Researcher: A cysteine at the start of a Cys-Pro-Tyr-Cys motif marks this site, on an archaeal protein with a thioredoxin-like fold domain.

The target sequence: MSTFLSDIIDLSRGEPKISSDLKEQVRSISFPVHIQVFITPQCPYCPPAVKLAHDFAMLNPNVTGDMVEVTEFPALSEKYNVMGVPKTVINETLELEGAYPVDVVLKKILELKP

The starting minibinder, 63 residues long: MRFLRREELEDGTIIYYFEPDSKREAKRFVRLYKNDPDYRAWIEMPNPYEGKPIEVRLERLPQ

Structure prediction before any mutation:
């Protein structure tokens, strides 16, 4: 709940801190992308993964980003067998365990293009 | 699995951190607690390209 409100506040604070080259690649995404980031409140690596999803959504209307607290959504967490956090699930198919850097996540998203 | 540190939260939750020998060992450990109502466990996973070790967080919930 509180992390959801934090995402709304971050959207109001301005542009993401991503290089100009990477921003342009995010803006070029031409198909729907849904990013779900599974987290726990205490995990120190989760905030960067959530920020990544939030930043992509701010840069491109094709992108939506959801934060999922694993204890609040047990059925969804079981669907993706979440044992490690952060876990990023993109378009219900691409699963990334860990706090991957922006350029890696972006490359993998672009490989999903229909 | 190597014990790293213990913390206690204000609500009485006790937290144990471990460094596993492998991701497989970490997942086996977490799985042991999946259906235990007194515990919760997760693997805390950094950027996999930074070479930092993963850690397992085991929470013992207050009685």
């Amino acid at each position: 709940m509180s992390t959801f409100l934090s995402d709304i506040i971050d959207l109001s604070r301005g542009e993401p801190k991503i290089s100009s080259d990477l921003k342009e690649q995010v803006r070029s995404i031409s198909f729907p992308v849904h990013i779900q980031v599974f987290i726990t409140p205490q995990c120190p690596y989760c905030p960067p993964a959530v920020k990544l999803a939030h930043d992509f959504a701010m840069l491109n209307p094709n992108v939506t980003g959801d934060m999922v607290e694993v204890t609040e959504f047990p059925a969804l967490s079981e669907k993706y067998n979440v044992m490690g956090v952060p876990k990023t699930v993109i378009n219900e198919t691409l699963e990334l365990e860990g706090a991957y850097p922006v350029d890696v996540v972006l490359k993998k998203i672009l490989e999903l293009k229909p | 699995m190597r014990f790293l540190r213990r913390e206690e939260l204000e609500d009485g939750t006790i937290i144990y951190y471990f460094e596993p020998d492998s991701k497989r060992e970490a997942k086996r450990f977490v799985r042991l607690y999946k259906n235990d109502p007194d515990y919760r466990a997760w693997i805390e996973m950094p950027n996999p390209y930074e070479g930092k070790p993963i850690e397992v967080r085991l929470e013992r919930l207050p009685q």

How do they meet?

Modeller: Every structure and binding outcome here is computed, not measured. Binder Ile43, in the third strand, forms backbone hydrogen bonds with target Met83 and Val85. The following loop runs past target Ala99 to Pro101, and the binder's first helix covers target Met83.

Researcher: What does Lys27Tyr/Met45Leu do to the binder?

Modeller: The predicted effect is strongly negative, so the start remains the working design. Helix residue Lys27 originally forms a salt bridge with target Glu97, while Met45, in the binder's loop, lies against target Gly84 and Glu97. The edited binder has no reliable placement, so its contacts cannot tell us which edit matters.

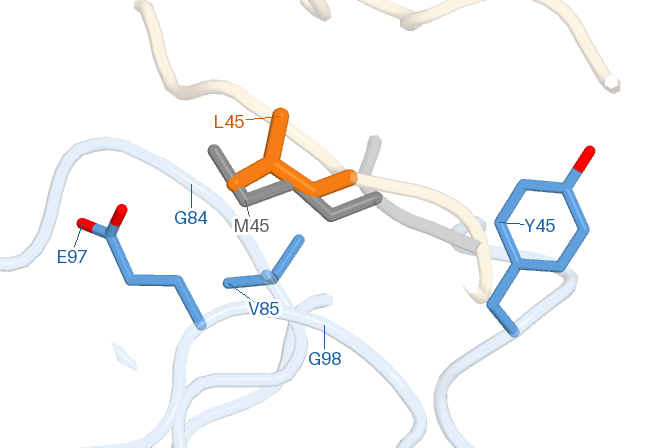
Met45Leu, overlaid on the earlier design's pose, near target Gly84, Val85 and Glu97, with the old side chain gray, the new one orange and target residues blue. Each close-up shows one of several predicted models, with close polar atoms joined by dashes; the text goes by what most predictions agree on, which may be fewer bonds.

Researcher: And Lys27Tyr/Leu32Tyr/Glu44His?

Modeller: That scores above the start and becomes the working design. Tyr27 keeps the contact with target Met83 and replaces the salt bridge to Glu97 with a hydrogen bond. In the third strand, His44 retains glutamate's contacts with target Cys43 and Tyr45, adding Pro44 and a hydrogen bond to Thr40. Helix position 32 has no stable contact either way. No edit earns the credit alone, but tyrosine is evidently tolerated at 27, which casts suspicion on Met45Leu earlier.

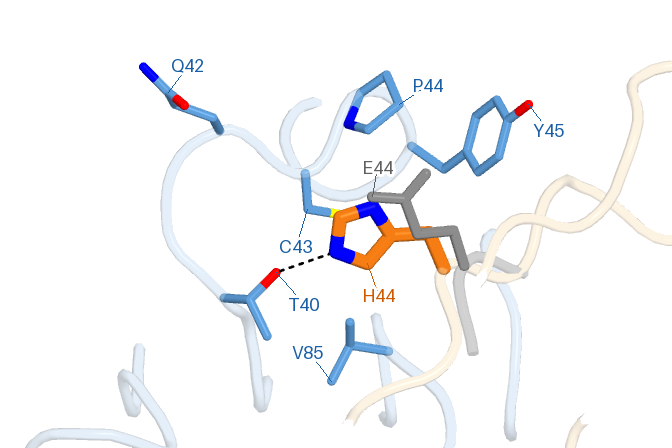
Glu44His beside target Thr40, Cys43, Pro44 and Tyr45.

Researcher: What about Tyr27Met/Glu59Trp?

Modeller: It scores far below the working design, with no dependable pose. Methionine lacks the hydroxyl that tyrosine offers target Glu97, and tryptophan adds bulk in the fourth strand, where Glu59 only grazes target Thr71. Either could be responsible.

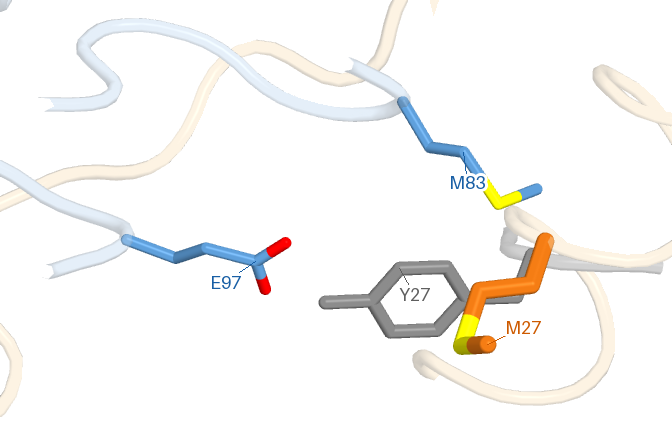
Tyr27Met with target Met83 and Glu97.

Researcher: How does Arg57Glu fare?

Modeller: The predicted effect is large and positive, and the edit joins the working design. In the fourth strand, arginine touches target Thr40 and hydrogen-bonds to the backbone of Pro41. Glutamate hydrogen-bonds to Thr40 instead, as binder His44 gives up that bond. Binder Ile15, Tyr17 and His44 also gain contact with target Gln42. A shorter side chain that accepts hydrogen bonds may let the sheet settle closer to this target loop.

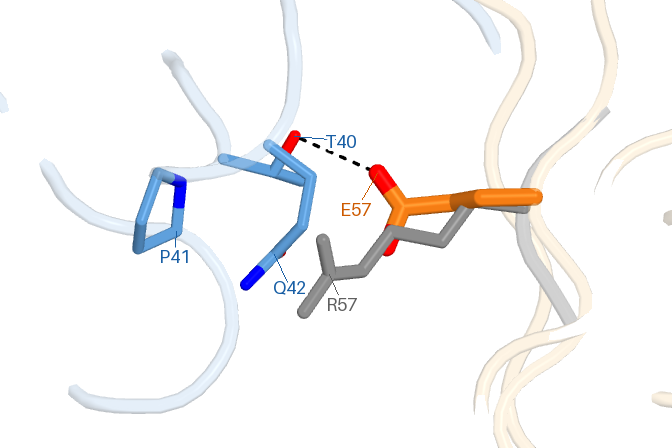
Arg57Glu with target Thr40, Pro41 and Gln42.

Researcher: What happens with His44Tyr/Pro53Tyr?

Modeller: The pair scores well below the working design. Tyr44 keeps histidine's contacts and adds target Val85, while loop position 53 keeps its backbone hydrogen bond to target Tyr45. However, binder Tyr17 loses contact with target Gln42, and Glu57 fits less closely against target Thr40. The larger ring at 44 may crowd its neighbours, or the loop may miss proline's rigidity.

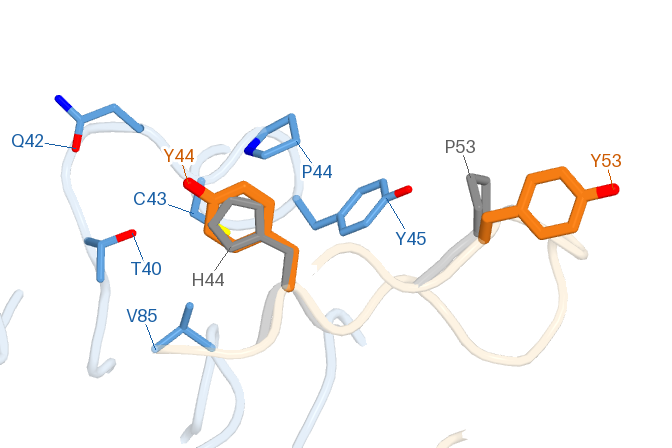
His44Tyr/Pro53Tyr with target Thr40, Gln42, Cys43, Pro44, Tyr45 and Val85.

Researcher: And Trp42Ile on its own?

Modeller: Its predicted effect is negative. From the third strand, tryptophan spans target Thr40, Val70 and Val82. Isoleucine contacts the stretch from Val82 to Val85 but leaves Thr40 and Val70, and binder Lys34 loses a hydrogen bond to target Asn81. I infer that the broad ring bridges a surface the smaller side chain cannot.

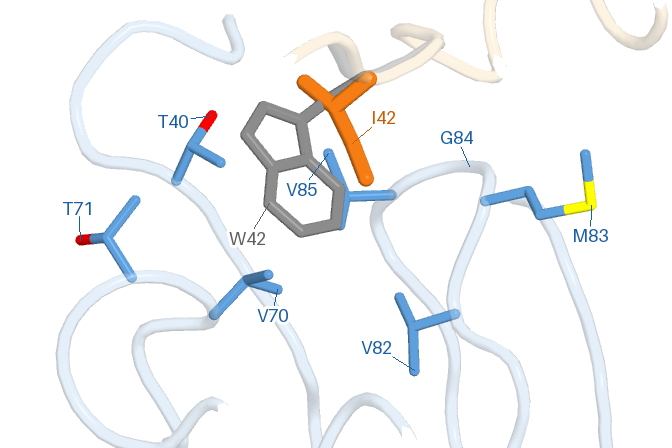
Trp42Ile among target Thr40, Val70 and Val82 to Val85.

Researcher: What comes of Tyr49Ser/Glu59Asp?

Modeller: A strongly negative predicted effect. Tyr49, in the binder's loop, rests on target Pro101, and Glu59 brushes target Gln42. Neither shorter replacement holds a contact. Aromatic rings sit well against proline, so that loss is a plausible cause, though the edits are not separated.

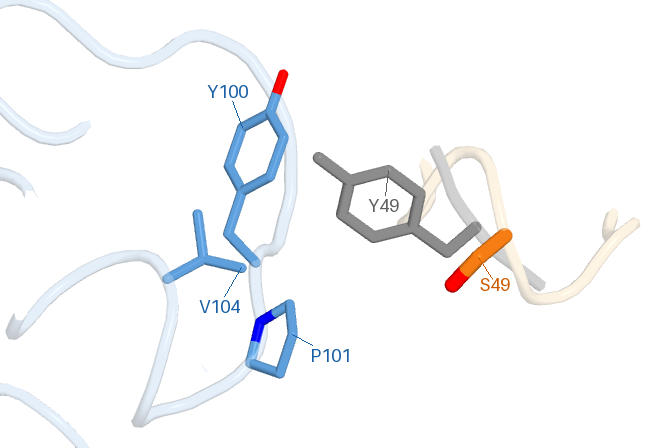
Tyr49Ser near target Tyr100, Pro101 and Val104.

Researcher: How about Pro48Tyr/Pro53Met?

Modeller: This design falls far below the working one in score. Pro48 lies against target Tyr100, whereas tyrosine only skims it and Ala99. Met53 preserves the backbone hydrogen bond to target Tyr45, but binder Met45 loses its own to target Ala99. Removing both prolines may loosen the loop.

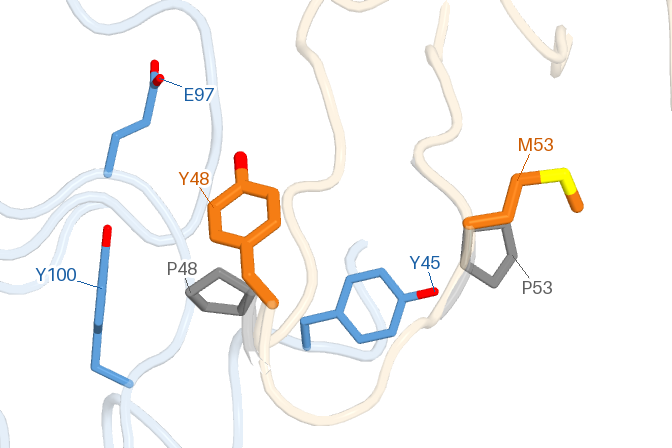
Pro48Tyr/Pro53Met with target Tyr45, Glu97 and Tyr100.

Researcher: What does Arg40Gln do?

Modeller: It scores below the working design. Arginine, in the binder's third strand, lies against target Thr71, which glutamine scarcely reaches. Length or positive charge may matter, but so small a change in contact is a weak explanation.

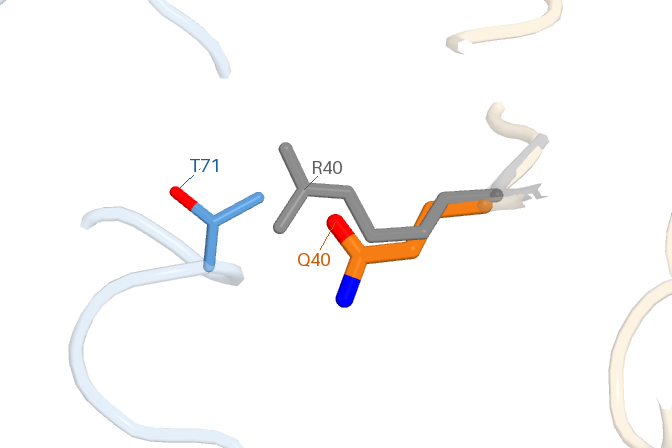
Arg40Gln beside target Thr71.

Researcher: And Leu9Asp/Tyr27Val/Lys52Phe?

Modeller: The predicted effect is negative and large. Val27 still meets target Met83 but loses Glu97, and a new salt bridge from binder Lys23 to that glutamate does not rescue the design. Asp9, in the first strand, drops leucine's faint contact with target Gln42. Loop residue Phe52 touches target Tyr45 as lysine does. Losing tyrosine's hydrogen bond is one possible cause.

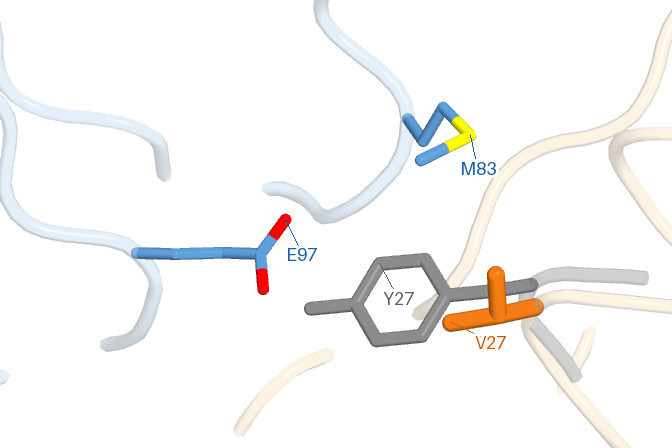
Tyr27Val with target Met83 and Glu97.

Researcher: Where does Arg40Glu/His44Tyr/Lys52Asp land?

Modeller: Its score is far below the working design's. Glu40 hardly reaches target Thr71, Asp52 stays against target Tyr45, and Tyr44 again adds target Val85. Binder Tyr17 once more leaves target Gln42, and Glu57 loses its hydrogen bond to target Thr40. That repetition suggests crowding by Tyr44, although the charge reversals could also contribute.

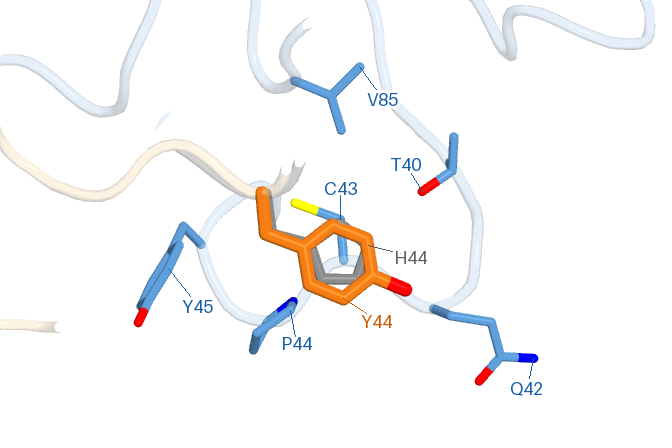
His44Tyr with target Thr40, Gln42, Cys43, Pro44, Tyr45 and Val85.

Researcher: What about Tyr27Phe/Ile43Met?

Modeller: Together they have a large negative predicted effect. Phe27 keeps target Met83 but, without a hydroxyl, loses Glu97. Met43 reproduces isoleucine's backbone hydrogen bonds and its contacts with target Met83 and Gly84. The hydroxyl is the visible loss, though branched isoleucine may also support the strand better.

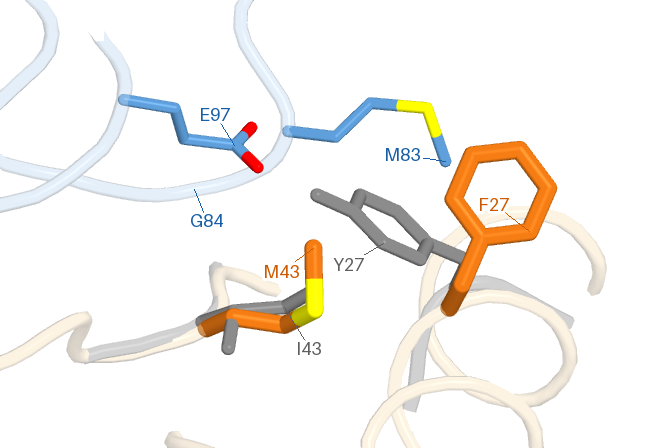
Tyr27Phe/Ile43Met with target Met83, Gly84 and Glu97.

Researcher: How does His44Asn/Lys52Gln compare?

Modeller: It scores a long way below the working design. Asn44 retains target Cys43, Pro44 and Tyr45 but loses Gln42, and binder Glu57 sits less closely against target Thr40. Gln52 still touches target Tyr45. Histidine may fill this space better, or lysine's charge may help; the contacts do not settle it.

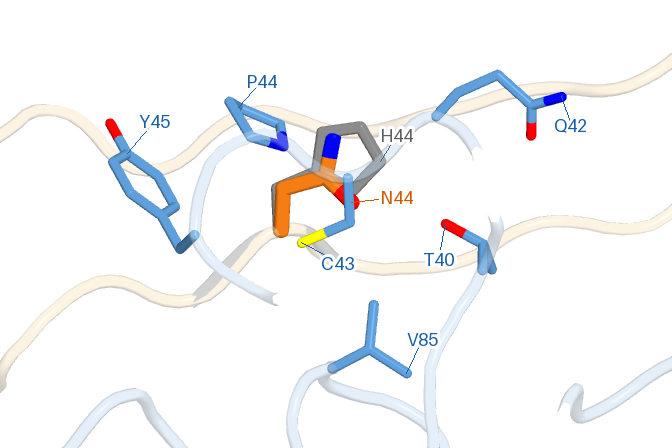
His44Asn near target Gln42, Cys43, Pro44 and Tyr45.

Researcher: And Asn47Tyr?

Modeller: The predicted effect is sharply negative. Asparagine, in the binder's loop, only grazes target Ala99 and Pro101. Tyrosine settles against target Tyr100 and Pro101, while binder Tyr49 loses Pro101. The bulky ring seems to displace its neighbour and may distort the loop.

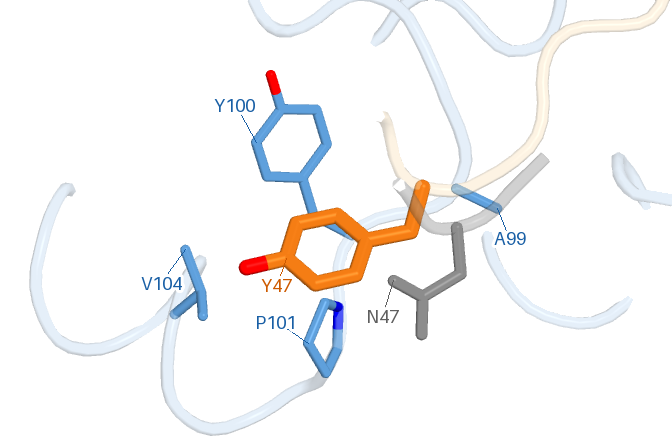
Asn47Tyr with target Ala99, Tyr100, Pro101 and Val104.

Researcher: What happens with Trp42Met?

Modeller: That scores below the working design. Methionine keeps target Thr40 and Val82 and adds Met83 through Val85, but misses Val70. As with isoleucine, binder Lys34 loses target Asn81 and Glu57 fits less closely against target Thr40. Both results suggest that tryptophan's shape matters beyond its hydrophobicity.

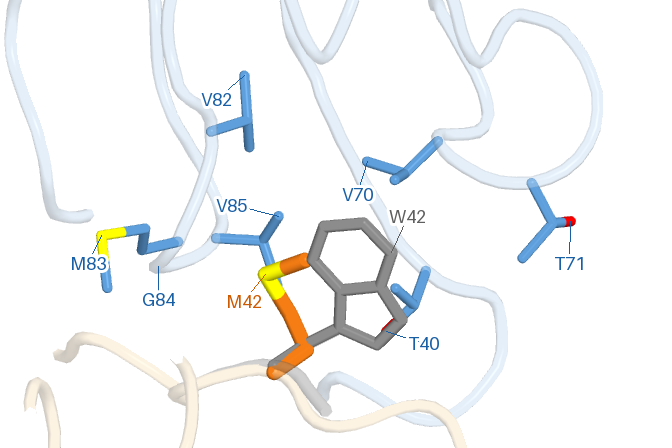
Trp42Met among target Thr40, Val70 and Val82 to Val85.

Researcher: How about Asp38Asn/Glu59His?

Modeller: The predicted effect is positive, and both edits enter the working design. Loop position 38 has no lasting target contact before or after. His59 brushes target Thr71 as well as the Gln42 that glutamate grazes. Meanwhile binder Arg40 leaves target Thr71, and His44 leaves target Gln42. These contacts do not explain the gain. Both edits remove negative charge, which might help near acidic target residues.

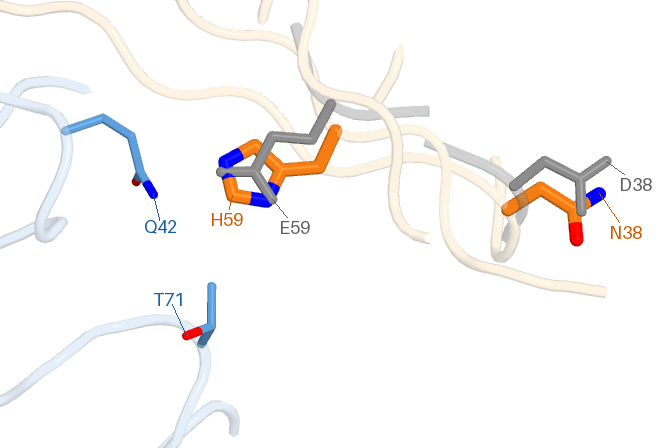
Asp38Asn/Glu59His with target Gln42 and Thr71.

Researcher: And Asn47Pro?

Modeller: It scores about level with the working design and is not kept. Proline sits against target Tyr45 and Ala99, replacing asparagine's faint contacts. Binder Met45 and Pro46 lose their backbone hydrogen bonds to target Ala99, and Tyr49 loses target Pro101. The new fit may offset those losses. It also shows that losing Pro101 need not be costly, so tyrosine's bulk is the likelier problem at 47.

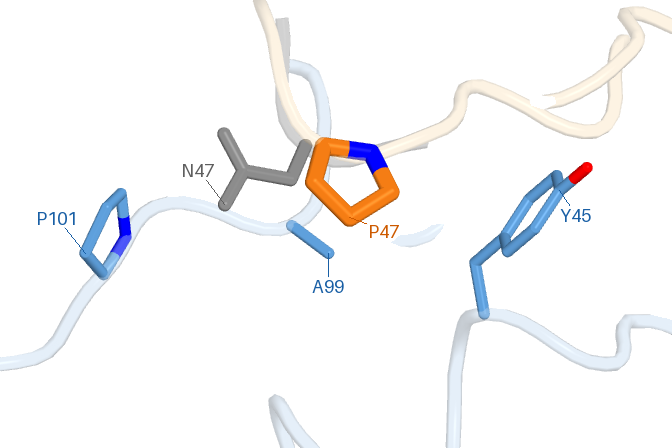
Asn47Pro with target Tyr45, Ala99 and Pro101.

Researcher: Which design is best overall?

Modeller: The one carrying Lys27Tyr/Leu32Tyr/Asp38Asn/Glu44His/Arg57Glu/Glu59His. It scores far above the start, with a confidently predicted interface.

Its sequence: MRFLRREELEDGTIIYYFEPDSKREAYRFVRYYKNDPNYRAWIHMPNPYEGKPIEVELHRLPQ

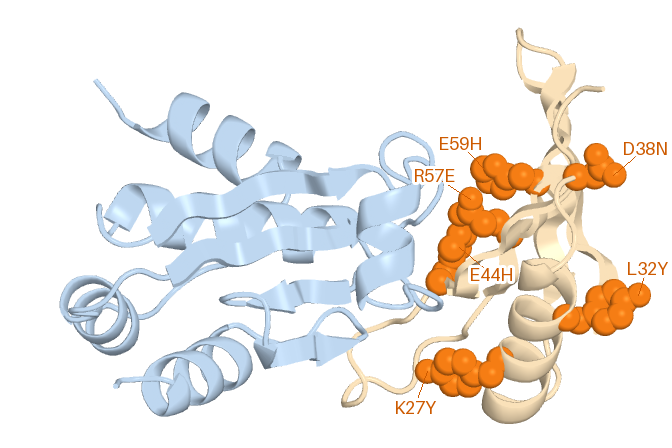
The final complex, with the target pale blue, the binder pale orange and side chains that differ from the start as orange spheres.

Researcher: So what does this target want from a binder?

Modeller: The predictions favor a strand and loop whose backbone, at binder positions 43, 45 and 46, pairs with target Met83, Val85 and Ala99. The clearest side-chain preferences come from single edits: glutamate at 57 to hydrogen-bond with target Thr40, broad tryptophan at 42 to reach across to target Val70 and Val82, arginine over glutamine at 40, and a compact residue at 47.

Combined edits give more tentative support to tyrosine at 27, covering target Met83 while bonding to Glu97, and histidine at 44 against target Cys43, Pro44 and Tyr45. They also favor keeping binder Ile43, Met45, Tyr49, Lys52 and the prolines at 48 and 53, with less negative charge across 38 and 59.

The predictions argue against shrinking Trp42 or placing tyrosine at 47 and, less certainly, against tyrosine at 44 or a hydrophobic residue without a hydroxyl at 27. On this surface, an added contact is not predicted to help when it unseats the residues beside it.